# Refining a minibinder against the flagellar protein FlgN

The target is the flagellar biosynthesis protein FlgN from Burkholderiaceae, or possibly one domain of it: MSQSLIQNLRRETELAQAFATVLGEERSLIKAGDYQALAGLLERKVELAGLLGALTRAREAQMGALGIRTGAGGQLFGRQIDPSVEAAWRTLVFAARTASDANALNAAVVDAHLEFTEEAILALRQRGDNTTLYGRDGRAQTGPQGVSLATG

The starting design is a 64-residue minibinder: MDEKEFKKRLKRMEKLLSEFPNSDSGDPAYQEEAEAYLKAFMKVLKPYFRSNRLFNRVFLRFFR

In silico complex, binder last:
């Protein structure tokens, strides 16, 4: 059985684990409000996602060439699958599920913080300079008063 | 996000936003600084929102 496939499975696992670590950092930085560090982290996240995608495509091609198909629940189908390939595959599946779950959690956290930040800006403008609101045309900042979310 | 942590951040931002003893004119410099901070945070979060949705779809293909 190809040691190249086992090597790629292990590397894909390492990248999935690194990606999950970055997702944890992302979540921590969002909660801390550290937008400068968060901006720096995005480049690493995108880089890891690109490397992971490339390895995923290479692994799928290698498995296809060997007649190995994947099923739901992490099952492998094929003739005489090397136990080392199967073990590396199961490790990868676990790492990828962990990263996928972390990514979904982060998406919800980011969405909630975007909504909060938008409401906070609106609340700040409503408390702020009345001269800006009235001196220009009486044009309001518009929208309903979402300030209750920001003030809690 | 944890509700308690979200509320803590809300209180911290509210405290920052509610510092208004600057002057009778309602010193706009303090308000500008707070708004700039919030806008910078929002600008950084928007790419993360977009990337998280894209990556979620990529991971789903992985498990199909």
């Amino acid at each position: 059985m190809s040691q190249s496939l086992i090597q790629n499975l292990r590397r894909e696992t390492e990248l999935a684990q690194a990606f999950a670590t970055v997702l944890g950092e992302e979540r921590s930085l969002i909660k801390a409000g550290d937008y400068q560090a968060l901006a720096g982290l995005l480049e690493r996240k995108v880089e890891l996602a690109g490397l992971l995608g490339a390895l995923t495509r290479a692994r799928e091609a290698q498995m296809g060439a060997l007649g190995i198909r994947t099923g739901a629940g992490g099952q492998l189908f094929g003739r005489q699958i090397d136990p080392s390939v199967e073990a590396a595959w199961r490790t990868l599946v676990f790492a990828a599920r962990t990263a996928s779950d972390a990514n979904a959690l982060n998406a919800a956290v980011v969405d909630a913080h975007l909504e909060f930040t938008e409401e906070a800006i609106l609340a700040l403008r409503q408390r702020g300079d009345n001269t800006t609101l009235y001196g220009r045309d009486g044009r309001a900042q518009t929208g309903p008063q979402g300030v209750s979310l920001a003030t809690g | 996000m944890d509700e308690k942590e979200f509320k803590k951040r809300l209180k911290r931002m509210e405290k920052l936003l509610s510092e208004f003893p600057n002057s009778d004119s309602g010193d706009p410099a303090y308000q500008e600084e707070a708004e700039a901070y919030l806008k910078a945070f929002m600008k950084v979060l928007k790419p993360y929102f977009r990337s998280n949705r894209l990556f979620n779809r990529v991971f789903l293909r992985f498990f199909r």

The site is mostly helical. The binder's first helix rests on target F116. Its long second helix runs from target L124 and R125, past I30, Y35 and L114, to F19 and A96.

All structures here are computed, and each outcome comes from comparing predicted interfaces rather than from measurement. Every variant is made from the running best and judged against it. Changes always refer to binder residues.

## M1W and Y30E

Neither M1, at the binder's N-terminus, nor Y30, in its second helix, touches the target steadily. Predicted affinity is lower. The variant has no reliable pose, so contacts cannot explain the loss.

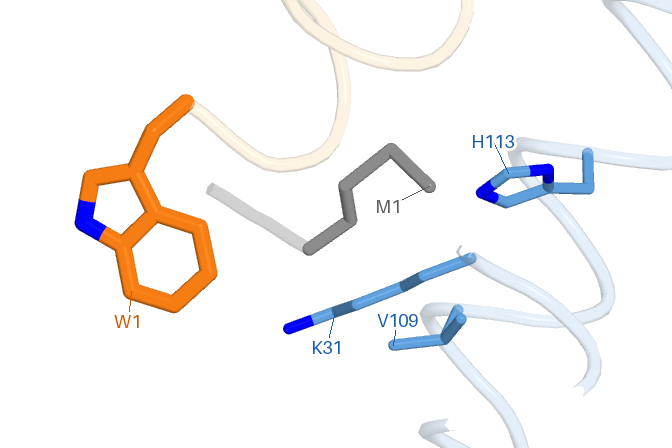
M1W near target K31, V109 and H113, laid onto the earlier pose, with the old side chain gray, the new one orange and target residues blue. Dashes in these pictures mark polar contacts in a single prediction; the description keeps to bonds found in a majority of the models.

## L10I and F63Y

L10, in the first helix, packs against target F116, while F63, ending the second, meets target A96 and R97. The variant underperforms in silico and cannot be placed with confidence. Either isoleucine's branching or tyrosine's added hydroxyl could be responsible.

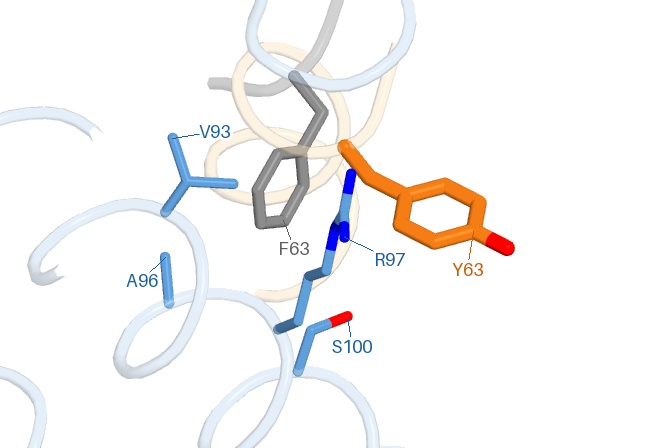
F63Y with target V93, A96, R97 and S100.

## L16N

L16 ends the first helix and has no consistent target contact. The modelled interaction gets stronger, making this the running best. N16 only grazes target K31 and A32. A polar side chain may suit this edge better than leucine, but such light contact explains little.

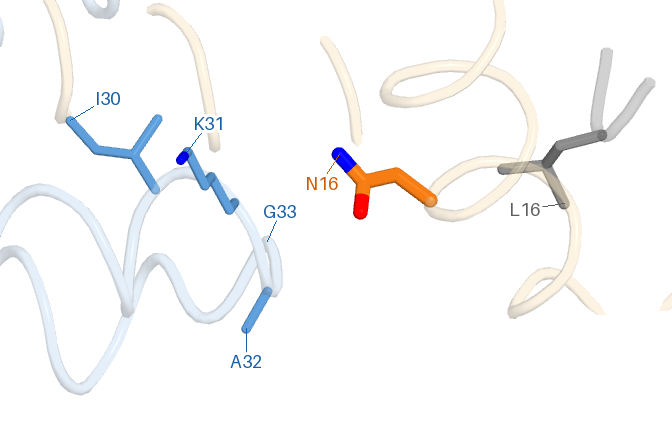
L16N near target I30, K31, A32 and G33, with the old binder laid onto the new pose.

## F63L

In the running best, F63 lies against target R97. With leucine there, predicted affinity is lower and the pose becomes uncertain. A plain aromatic ring may offer the long arginine side chain a better surface than leucine does.

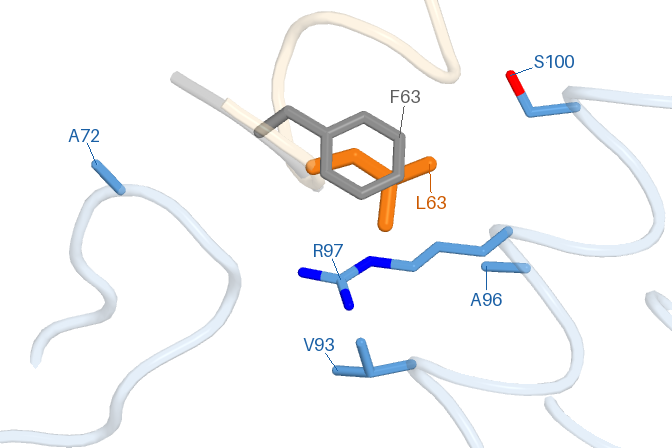
F63L with target A72, V93, A96, R97 and S100.

## R12Y, A40D and F59M

R12, in the first helix, just brushes target K31. In the second helix, A40 touches target Y35, and F59 contacts target F19, A99, S100 and N103. This variant outperforms in silico, and all three changes are carried forward.

Y12 now packs against target F116, D40 stays on Y35, and M59 lies on A96 and S100. Binder M1, F6 and M13 also gain contacts with target A123, L124 and A120, respectively. A better-seated first helix is a plausible cause, though this variant cannot separate the three changes.

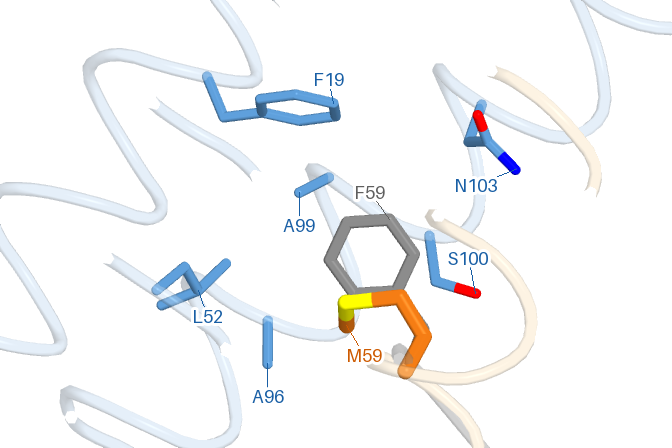
F59M with target F19, L52, A96, A99, S100 and N103.

## F55T and F63Q

F55, in the second helix, nestles among target F19, L52, A99 and N103, and F63 rests on target A96 and R97. The modelled interaction gets much weaker. T55 keeps only F19 and N103, Q63 merely skims S100, and the binder shifts, losing its N-terminal contacts with target A123. Trading two rings for polar side chains probably removes too much nonpolar surface.

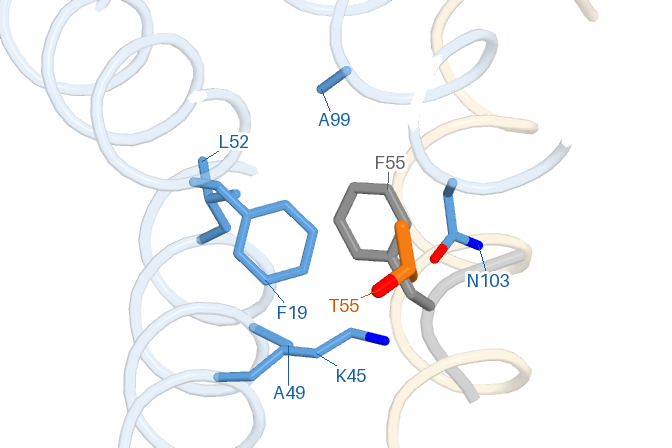
F55T with target F19, K45, A49, L52, A99 and N103.

## Y12R

This change restores the original arginine where Y12 meets target F116. Predicted affinity is far lower. R12 hydrogen-bonds to the backbone of target A32 instead, and the binder loses its M1 and M13 packing and the salt bridge from R9 to target E119. Tested alone, the reversal shows that Y12 matters in this design, probably because its ring holds the first helix against F116.

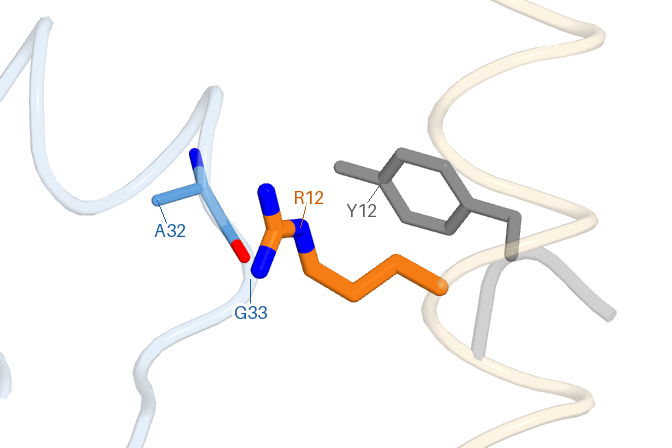
Y12R near target A32 and G33, with the old binder laid onto the new pose.

## F55T

Here threonine alone replaces the ring that sits among target F19, L52, A99 and N103. The variant underperforms badly in silico. Contact with target L52 and A99 disappears and the binder shifts again, and a new salt bridge from R9 to target E118 does not compensate. Threonine is likely too small to fill this largely nonpolar pocket.

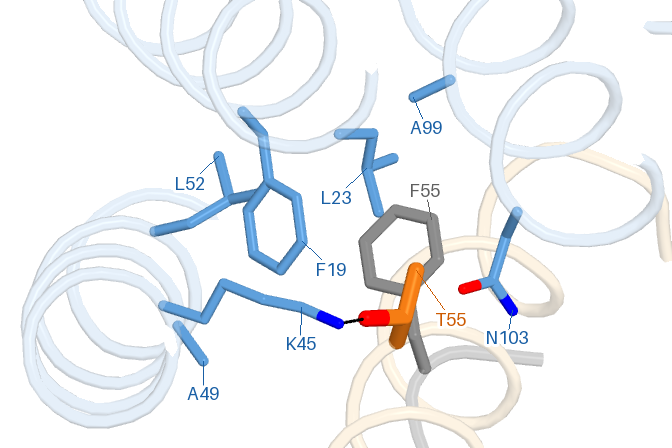
F55T with target F19, L23, K45, A49, L52, A99 and N103.

## S18F, N52S and R64W

S18, in the loop between the helices, shares a backbone hydrogen bond with target A32. N52, in the second helix, hydrogen-bonds to target K45 and N103 and touches A107. The terminal R64 hardly reaches target T70 and A72.

Predicted affinity is much lower, and no dependable pose emerges. Serine may be too short to reach target K45, but either bulky newcomer could also be at fault.

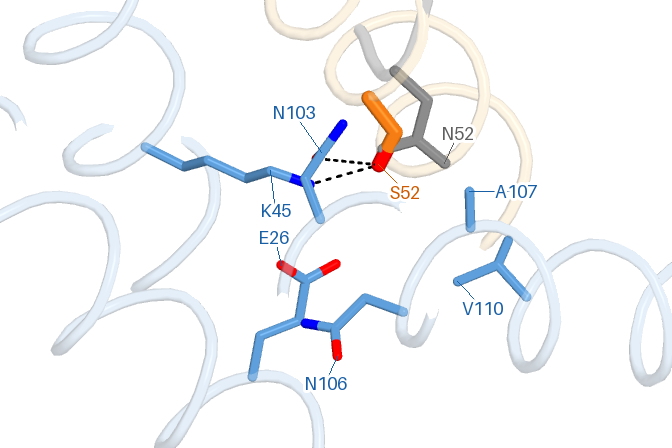
N52S with target E26, K45, N103, N106, A107 and V110.

## P47F, F55N and M59F

In the second helix, P47 touches target L42, F55 fills the pocket at target F19, and M59 contacts target A96 and S100. The modelled interaction gets far weaker.

In a shifted pose, F47 meets target Y35 and A39, and F59 meets F19 and A99. N55 hydrogen-bonds to target K45 and N103 but loses L52 and A99. The resemblance to F55T suggests that polar bonds cannot replace the ring, although the other changes may contribute.

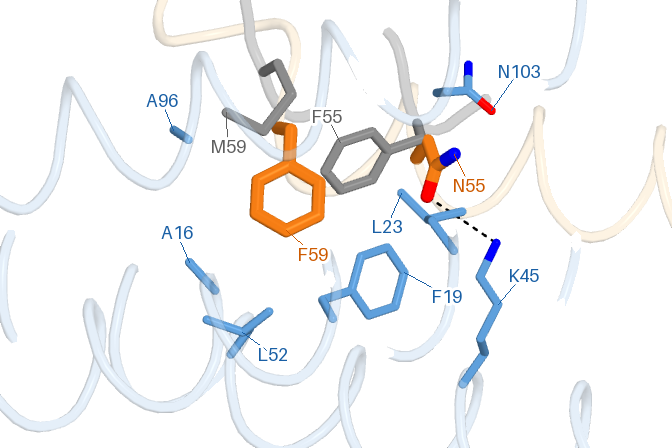
F55N and M59F with target A16, F19, L23, K45, L52, A96 and N103.

## E3M, M42I and F55L

E3, in the first helix, forms a salt bridge with target R127. M42, midway along the second, lies against target T117, E118 and I121, and F55 occupies its pocket. In silico the variant underperforms by a wide margin, with no trustworthy pose. The lost charge, isoleucine's branching and the missing ring are all possible causes.

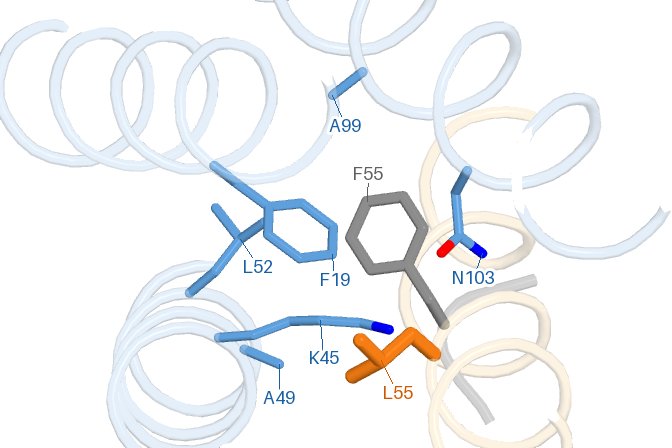
F55L with target F19, K45, A49, L52, A99 and N103.

## Y48A, M59V and R61K

All three sit in the second helix. Y48 contacts target E26, L38, L42 and K45 and hydrogen-bonds to the target backbone. M59 touches target A96 and S100, and R61 pairs with target E60.

Predicted affinity is lower. A48 touches only target L42 and V110, V59 keeps only S100, and K61 loses the salt bridge. The shorter side chains probably give up more than is gained from new contacts between binder N52 and N56 and target N103.

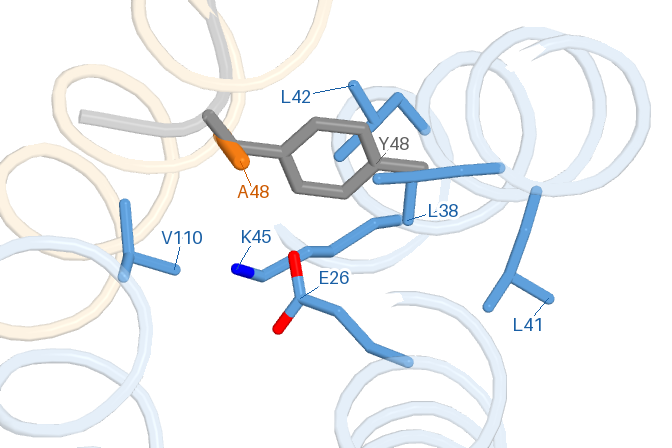
Y48A with target E26, L38, L41, L42, K45 and V110.

## E3D, E35L and M42F

E3 pairs with target R127. E35, in the second helix, touches target I121 and forms a salt bridge with R125, while M42 rests on target T117, E118 and I121. The modelled interaction gets much weaker, and the pose is unreliable. Shortening one acid and removing another may disrupt both arginine pairings, and phenylalanine may crowd position 42.

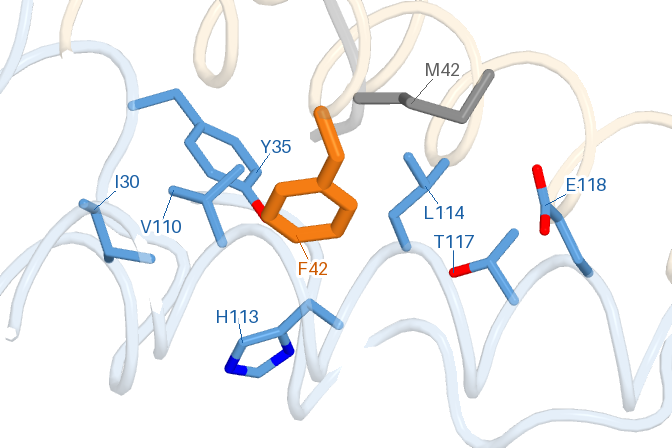
M42F with target I30, Y35, V110, H113, L114, T117 and E118.

## L17F and M42L

L17, in the connecting loop, only grazes target K31, A32 and G33. M42 contacts target T117, E118 and I121. Predicted affinity is higher, and this pair becomes part of the running best.

F17 packs against target G33, H113 and F116, while binder L42 keeps methionine's partners. New hydrogen bonds link the backbone of binder M1 to target R127, and binder R9 to the backbone of target F116. The added ring looks the likelier contributor, but neither change is tested alone.

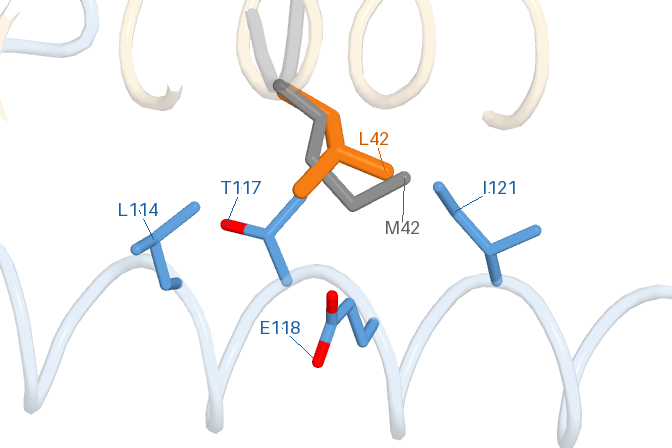
M42L with target L114, T117, E118 and I121.

## S23L and N56Y

S23, in the loop, has no steady target partner, and N56, in the second helix, lightly touches target N103. The variant underperforms heavily in silico. Neither new side chain adds contact, and the recently gained hydrogen bonds from binder M1 and R9 vanish. The effect seems indirect, and local contacts do not account for it.

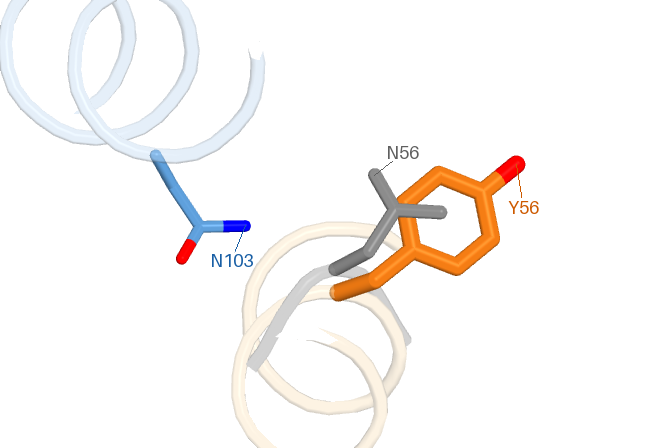
N56Y beside target N103.

## F20A, P28D and N56Y

Loop residues F20 and P28 make no lasting target contact, and N56 sits at the fringe of target N103. Predicted affinity is far lower. A20 and D28 remain off the interface, and Y56 still only brushes N103. The same hydrogen bonds disappear, as does binder M13's contact with target A120. N56Y is common to both losses, but the loop changes could also alter the binder's shape.

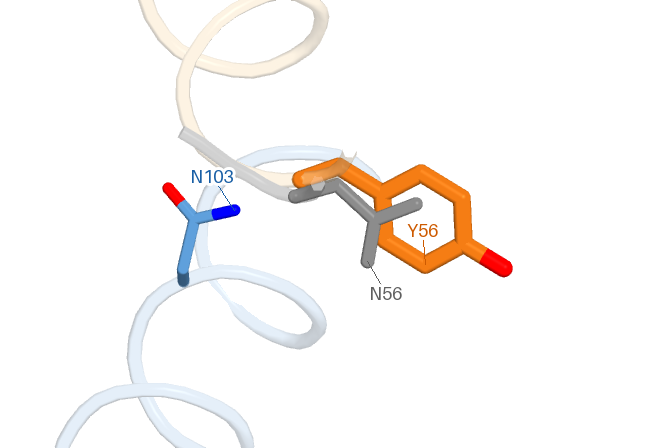
N56Y with target N103.

## The best design overall

The best design carries R12Y, L16N, L17F, A40D, M42L and F59M: MDEKEFKKRLKYMEKNFSEFPNSDSGDPAYQEEAEAYLKDFLKVLKPYFRSNRLFNRVMLRFFR

Its predicted affinity is far higher than that of the starting design, and its interface is modelled with confidence.

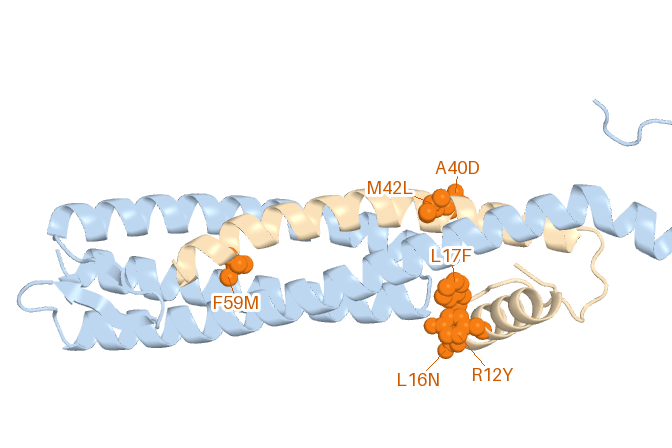
The final complex, with the target pale blue, the binder pale orange and side chains that differ from the start as orange spheres.

## What FlgN wants from a binder

The predictions favor aromatic rings at separate points along the site. The clearest evidence is for binder Y12 against target F116, F55 in the pocket at target F19, and F63 against target R97, since replacing any one of them alone lowers predicted affinity. Binder F17 beside target H113 and F116, and Y48 near target L42 and K45, have support only from combined changes.

Between these points, the modelled interface relies on nonpolar packing. Binder L38 and L42 lie on target T117 and I121, and binder F41, V44 and L45 cover the patch around target I30 and Y35. Polar partners worth keeping include binder E3 and E35 for target R127 and R125, and binder N52 for target K45, though none is tested alone.

The predictions argue against shrinking the aromatic anchors or trading them for polar groups, even when new hydrogen bonds form. Extra bulk at positions with little target contact, such as 1, 23, 56 and 64, appears only in variants that underperform in silico.